The target is an Immunity protein 30 domain-containing protein from Gammaproteobacteria, and the binder is a nanobody; residues are numbered sequentially along each chain.

Target sequence: MSLISELKKYSKLKSEADMKCFSDIVRKMAASKNNRYISVILLYLDDESEHIDLMNVLIGMAESFNSVDYVQCVLDNIEALNKFAPDWLEHITYRITNSEDYSNTYKALLKTHPNSDAIRRFLINFSKANPEKNTVIKSIVEDDNLRSLCRRPHL

Starting nanobody, the first incumbent: EVQLVESGGGLVQPGGSLRLSCAASGRTSRILRMGWFRQAPGQEREFVALILWSNGITDYSDSAKGRFTISRDNAKNTVYLQMNSLKPEDTGVYFCAAYVLASGSTSYWGQGTQVTVSS

Folding the sequences together gives this model.
């Protein structure tokens, strides 16, 4: 039985035993270093779950992958996450902005992402909700010389 | 629903210290992060410090770095702001904020506590 099928078997989280099995399988997915599991893990994030500790395990295990692969998967799944787990997406974005490595990676991958317009709109809304991140978000979305809004004043 | 109550504000001389507290009550199990913002008269509210609830990672504004320390007591659902080496430009109303996992990305705010730094 694949790890993906096993994870689904316990995903209803009906008991402490189910939560333990689910968590153990997520840790096995992360330990395998197989990048296909990053999206699987992220898409189990659930805004309605009462199991906040388990949701944090999902995030921690996704973050255990190489930073480029992790951030790429966040960007690739932004519309699905925004539809099904918008609050967790906001939170993982907050965590990304707390890391210079993740922020720089996000900026680099955003430049050529096929969904870059939707991601930029998400980031604008994110910065409105999190004004302390305005400088980091401005840096991530900045394309002044190629896509500039208005010319910056000389002073 | 989360309610936030700040305390610890007051009048202090430049170079002095204050410790702010913010107690969260209500449905606190879904708090993801808490922090402090401040607002001087005629100014927009500005970020001071924030702490992620699950792992304790902190973030500070440039003006707060090296002078202010945010900390938490998870058992009391309380966040603290230790403010040292206070300056007149630190004067303002300090608001506690909590980001809570809820449909629509909801933030809760306290009523604020006044901090006045003057000689």
């Amino acid at each position: 039985m694949s790890l993906i099928s096993e994870l689904k078997k316990y995903s209803k989280l009906k008991s402490e035993a189910d939560m333990k099995c689910f968590s153990d399988i997520v840790r096995k997915m992360a330990a395998s270093k197989n990048n296909r599991y990053i999206s699987v893990i992220l898409l189990y994030l659930d805004d309605e779950s009462e199991h906040i500790d388990l949701m944090n395990v999902l995030i921690g295990m996704a973050e255990s992958f190489n930073s480029v692969d992790y951030v790429q998967c966040v960007l690739d799944n932004i519309e699905a996450l925004n539809k099904f787990a918008p609050d967790w997406l906001e939170h993982i974005t907050y965590r990304i902005t707390n890391s210079e490595d993740y922020s720089n990676t996000y900026k680099a991958l955003l430049k050529t992402h096929p969904n870059s317009d939707a991601i930029r709109r998400f980031l604008i809304n994110f910065s409105k909700a999190n004004p302390e991140k305005n400088t980091v978000i401005k840096s991530i979305v900045e394309d002044d010389n190629l896509r500039s809004l208005c010319r910056r004043p000389h002073l | 629903e989360v309610q936030l109550v700040e305390s610890g504000g007051g009048l202090v001389q430049p170079g002095g210290s204050l410790r702010l507290s913010c107690a969260a009550s209500g449905r606190t199990s879904r708090i993801l992060r808490m922090g402090w913002f401040r607002q001087a008269p005629g100014q927009e509210r500005e970020f001071v410090a924030l702490i992620l609830w699950s792992n304790g990672i902190t973030d500070y504004s440039d003006s707060a770095k090296g002078r202010f320390t945010i900390s938490r007591d998870n058992a009391k659902n309380t966040v603290y702001l230790q403010m040292n080496s206070l300056k007149p430009e630190d004067t303002g109303v300090y608001f506690c904020a909590a980001y809570v996992l809820a449909s629509g990305s909801t933030s809760y705010w306290g009523q604020g506590t006044q901090v006045t730094v003057s000689s």

Structures and binding effects alike come from a structure prediction model; none was measured in a laboratory.

The first variant makes two replacements in CDR3, Y99->F and L101->T. Together they are predicted to hurt binding badly, and the incumbent stays. In the incumbent, L101 lies against the target's D87 and W88, while Y99 has no lasting target contact. The variant gets no reliable placement, so its own contacts can't be read. Threonine is more polar than leucine, which probably suits W88 poorly, but the pair leaves the blame unassigned.

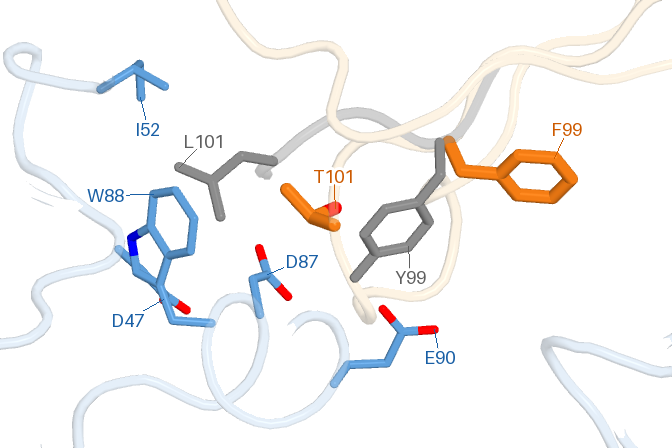
Y99->F and L101->T laid onto the incumbent's pose, with old side chains gray, new ones orange, and target residues D47, I52, D87, W88 and E90 blue. Here and below, any dashes link polar atoms that lie close in one sampled model; the text follows the consensus of the predictions, so the two can differ.

The next variant carries S29->R in CDR1 and L50->F in CDR2. Following these replacements, the modelled complex shows severely impaired binding, and neither is kept. S29 only brushes the target's I52, whereas L50 rests on Y94. The model finds no dependable pose for the variant. Both new side chains are larger than the old, so crowding is a possible cause, though nothing here separates the two.

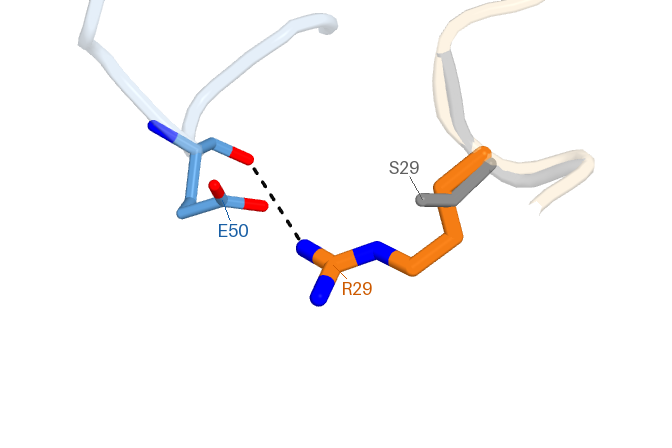
The S29->R replacement, drawn with target residue E50.

Now Y99->N is tried alone in CDR3. Its predicted effect on binding is detrimental, plainly though not drastically, and Y99 stays. The contacts don't explain this: tyrosine has no steady partner on the target, and asparagine gains a marginal touch to E90. Perhaps the aromatic ring supports the loop from within the binder, but that is an inference the contacts cannot confirm.

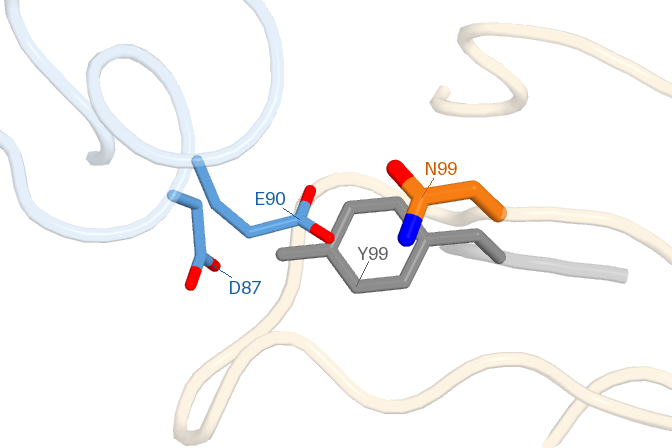
The Y99->N replacement, drawn with target residues D87 and E90.

In CDR2, L52->R is the only replacement. Upon this change, the complex is predicted to form far less readily, and the incumbent keeps its leucine. L52 sits against the target's Y94; with arginine there, the model no longer commits to a pose. The target's own R95 is next to Y94, so repulsion between like charges is a reasonable suspect.

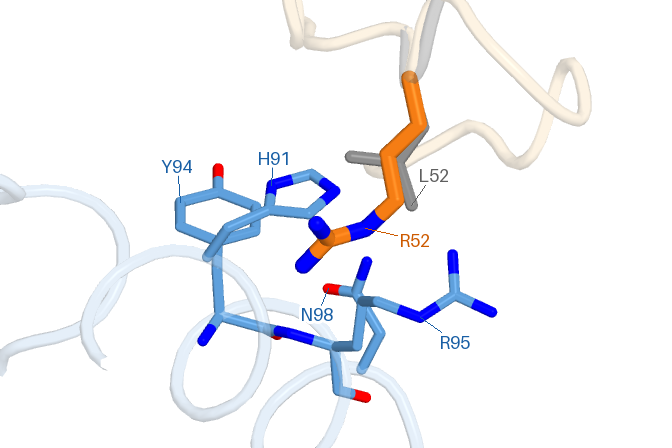
L52->R laid onto the incumbent's pose, with target residues H91, Y94, R95 and N98.

Another double variant pairs R33->F in CDR1 with Y99->N in CDR3. The two together are predicted to hurt binding badly, and both are dropped. In the incumbent, R33 forms a salt bridge with the target's E90, hydrogen bonds to H91 and N130, and lies along Y94. The variant has no trustworthy pose. Since Y99->N alone cost less, R33->F probably adds to the damage; phenylalanine can't replace arginine's charge or hydrogen bonds.

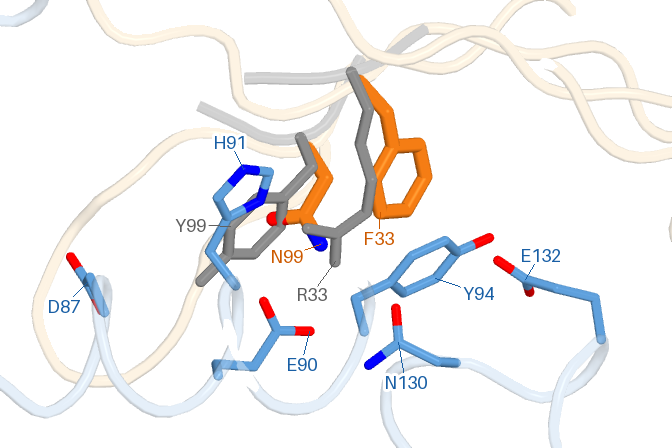
R33->F and Y99->N laid onto the incumbent's pose, with target residues D87, E90, H91, Y94, N130 and E132.

Back at position 101 in CDR3, the replacement is L101->V. Following it, the modelled complex shows improved binding, and this variant becomes the incumbent. The side chain still covers the target's W88 but now meets D47 instead of D87. Nearby, S103 gains a hydrogen bond to E48 while S105 loses its side-chain bond to D87. Valine stays greasy but is smaller than leucine, which may let the loop settle better.

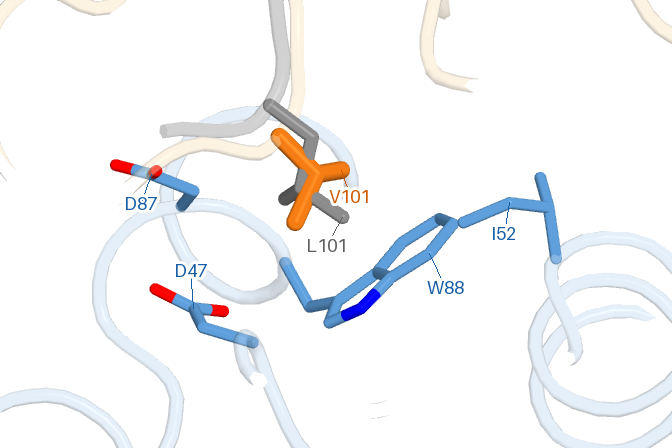
The L101->V replacement, drawn with target residues D47, I52, D87 and W88.

With V101 in place, S103->R is tried two positions along CDR3. Its predicted effect on binding is neutral, so the incumbent keeps serine. The hydrogen bond from S103 to the target's E48 gives way to a salt bridge with the same residue. The opposite charges match, yet the model sees no net gain, perhaps because one E48 contact simply replaces another.

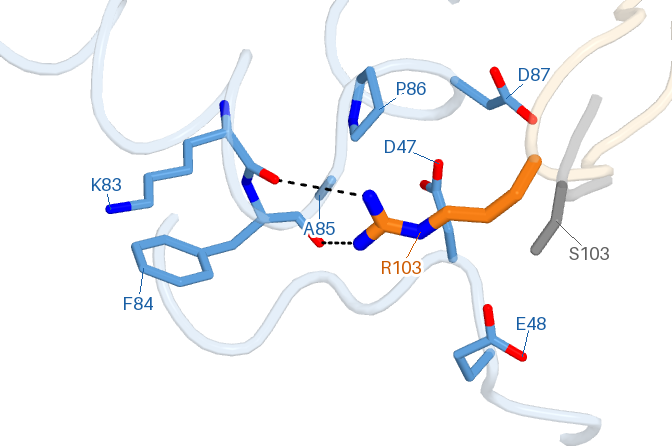
The S103->R replacement, drawn with target residues D47, E48, K83, F84, A85, P86 and D87.

The following variant joins R33->K in CDR1 to V100->F in CDR3. Upon these changes, the complex is predicted to form far less readily, and neither is carried forward. R33 holds its contacts to E90, H91, N130 and Y94, while V100 merely grazes D87. The variant's pose is too uncertain to read. Lysine keeps the positive charge but offers fewer hydrogen bonds than arginine, so charge alone may not be enough at 33; the larger phenylalanine could equally be at fault.

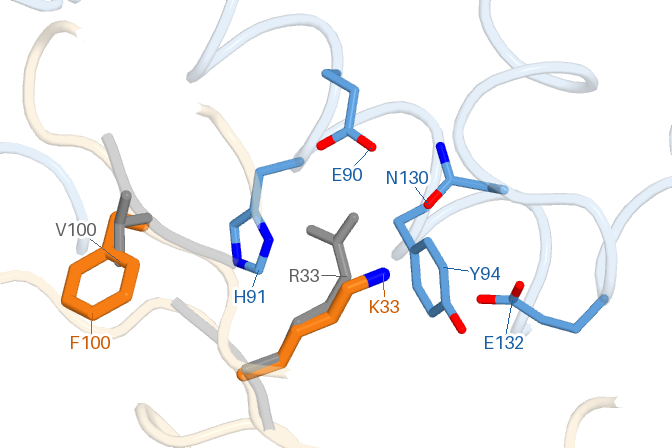
R33->K and V100->F laid onto the incumbent's pose, with target residues E90, H91, Y94, N130 and E132.

Next come L32->Q in CDR1 and V101->R in CDR3. The pair is predicted to hurt binding badly, and the incumbent stands. L32 covers the target's W88 and H91, and V101 covers D47 and W88. Once both are replaced, no credible pose emerges. Each swap puts a polar or charged side chain where a greasy one met W88, a likely reason for the loss, though the two were not tested apart.

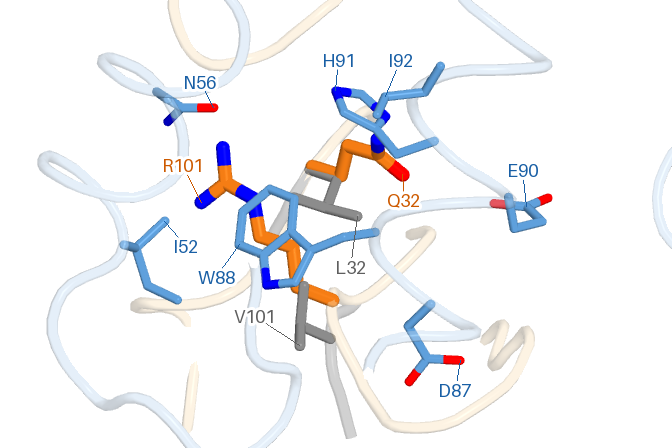
L32->Q and V101->R laid onto the incumbent's pose, with target residues I52, N56, D87, W88, E90, H91 and I92.

N55->D in CDR2 is combined with A102->S in CDR3. Following these replacements, the modelled complex shows greatly improved binding, and both enter the new incumbent. N55 had only a glancing contact with the target's R95; D55 forms a salt bridge with it, and L52 now also reaches R95. Position 102 keeps the same backbone hydrogen bond to D87. The new charge pair is therefore the likelier source of the gain, but no variant isolates it.

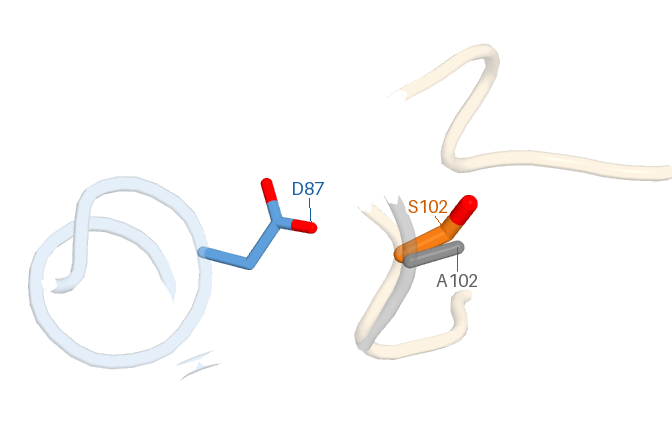
The A102->S replacement, drawn with target residue D87.

S103->R returns, this time on the incumbent with D55 and S102. Its predicted effect on binding is again neutral, and serine stays for now. Here S103 has no lasting target contact, while R103 forms a salt bridge with E48 and a backbone hydrogen bond to D87. An exposed charge pair can cost about as much in lost water contacts as it returns, which may be why the added contacts bring no visible gain.

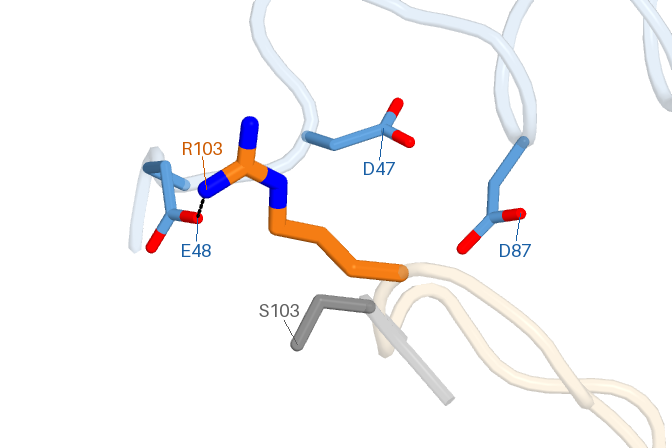
The S103->R replacement on the newer incumbent, drawn with target residues D47, E48 and D87.

One variant changes R27->S in CDR1 and D55->E in CDR2. Upon these changes, the complex is predicted to form far less readily, and the incumbent is unchanged. R27 loses its salt bridge with the target's E50, and R30 loses its own link to E50 as well. E55 still pairs with R95. The missing positive charge opposite E50 is thus a plausible cause, but glutamate's extra length could also matter.

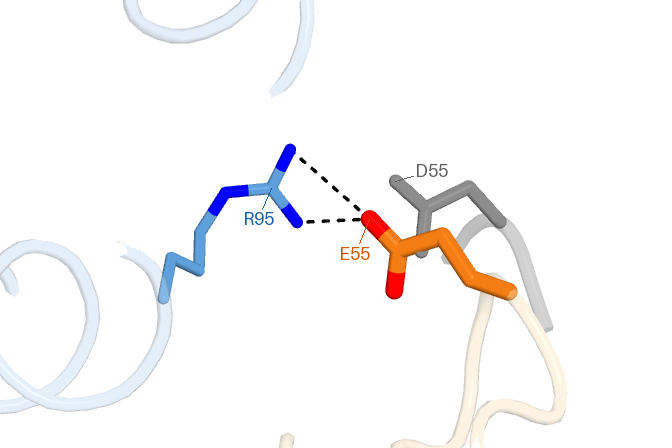
The D55->E replacement, drawn with target residue R95.

S29->M in CDR1 goes together with S103->Y in CDR3. The pair is predicted to hurt binding badly, and both are discarded. Before the change, S29 barely meets I52 and S103 has no steady partner, so few target contacts were at stake; afterward, the pose can't be trusted. Both new side chains are much bulkier than serine, which may disturb the loops, but the contacts don't show which one matters.

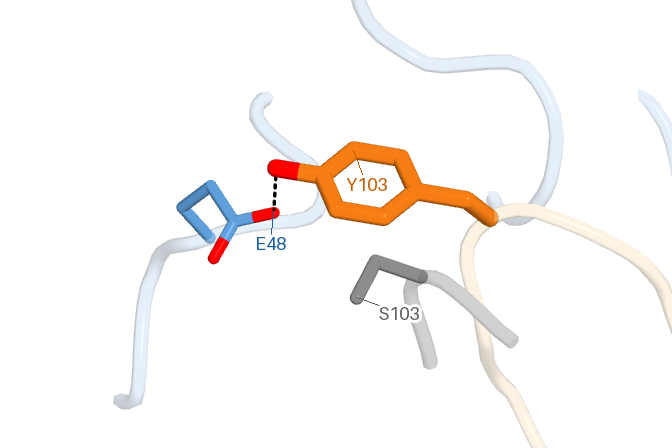
The S103->Y replacement, drawn with target residue E48.

L52->F in CDR2 is paired with S103->R in CDR3. Following these replacements, the modelled complex shows improved binding, and both join the incumbent. L52 touched Y94 and R95; F52 spreads over H91, Y94, R95 and N98. R103 again pairs with E48, and S105 regains its side-chain bond to D87. Because S103->R alone was neutral on this same background, the broader aromatic surface of F52 probably accounts for most of the gain, unless the two work together.

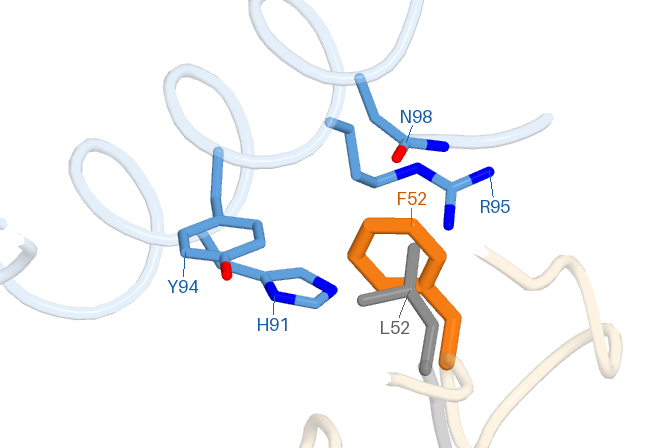
The L52->F replacement, drawn with target residues H91, Y94, R95 and N98.

The last variant has D55->F in CDR2 and S102->G in CDR3. Its predicted effect on binding is strongly detrimental, and the incumbent holds. D55 gives up its salt bridge with R95, and F55 only skims N56. G102 keeps its backbone bond to D87, S54 gains a hydrogen bond to N56, and R33 loses its bond to N130. Losing the negative charge facing R95 is the most visible damage, though glycine's added flexibility may contribute.

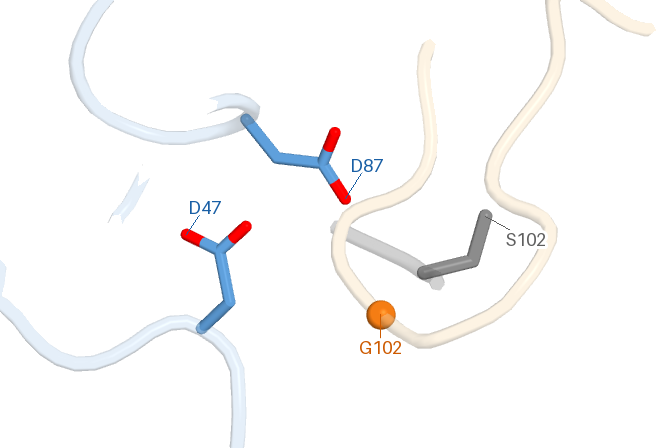
The S102->G replacement, drawn with target residues D47 and D87.

The best design overall is therefore the incumbent carrying L101->V, N55->D, A102->S, L52->F and S103->R, predicted to bind far better than the starting nanobody.

Final design: EVQLVESGGGLVQPGGSLRLSCAASGRTSRILRMGWFRQAPGQEREFVALIFWSDGITDYSDSAKGRFTISRDNAKNTVYLQMNSLKPEDTGVYFCAAYVVSRGSTSYWGQGTQVTVSS

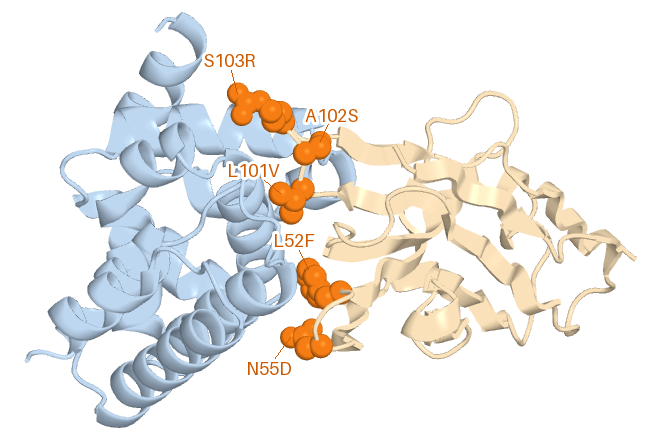
The whole final complex, with the target pale blue, the binder pale orange, and side chains that differ from the start as orange spheres.

What the predictions favor is a greasy center ringed by matched charges. Around the target's W88, they favor L32 and a compact, greasy residue at 101: valine beat leucine, while threonine and arginine appeared only in failed pairs. Against Y94 and its neighbors, position 52 favors a broad aromatic side chain and rejects arginine. L50 also rests on Y94 and is best left alone, although its one replacement was tested only alongside another.

The charges should oppose the target's. Arginine at 33 faces E90, and neither phenylalanine nor lysine was tolerated there, each in a pair. Aspartate at 55 suits R95, with glutamate and phenylalanine both found in failing pairs. R27 and R30 can answer E50, and D59 pairs with K133, though R30 and D59 were never varied. Arginine at 103 reaches E48 but is optional by itself.

Avoid polar replacements facing W88, positive charge beside R95, and, more tentatively, bulk at S29. Keep Y99 too: its loss is predicted to be costly even though its target contacts don't show why.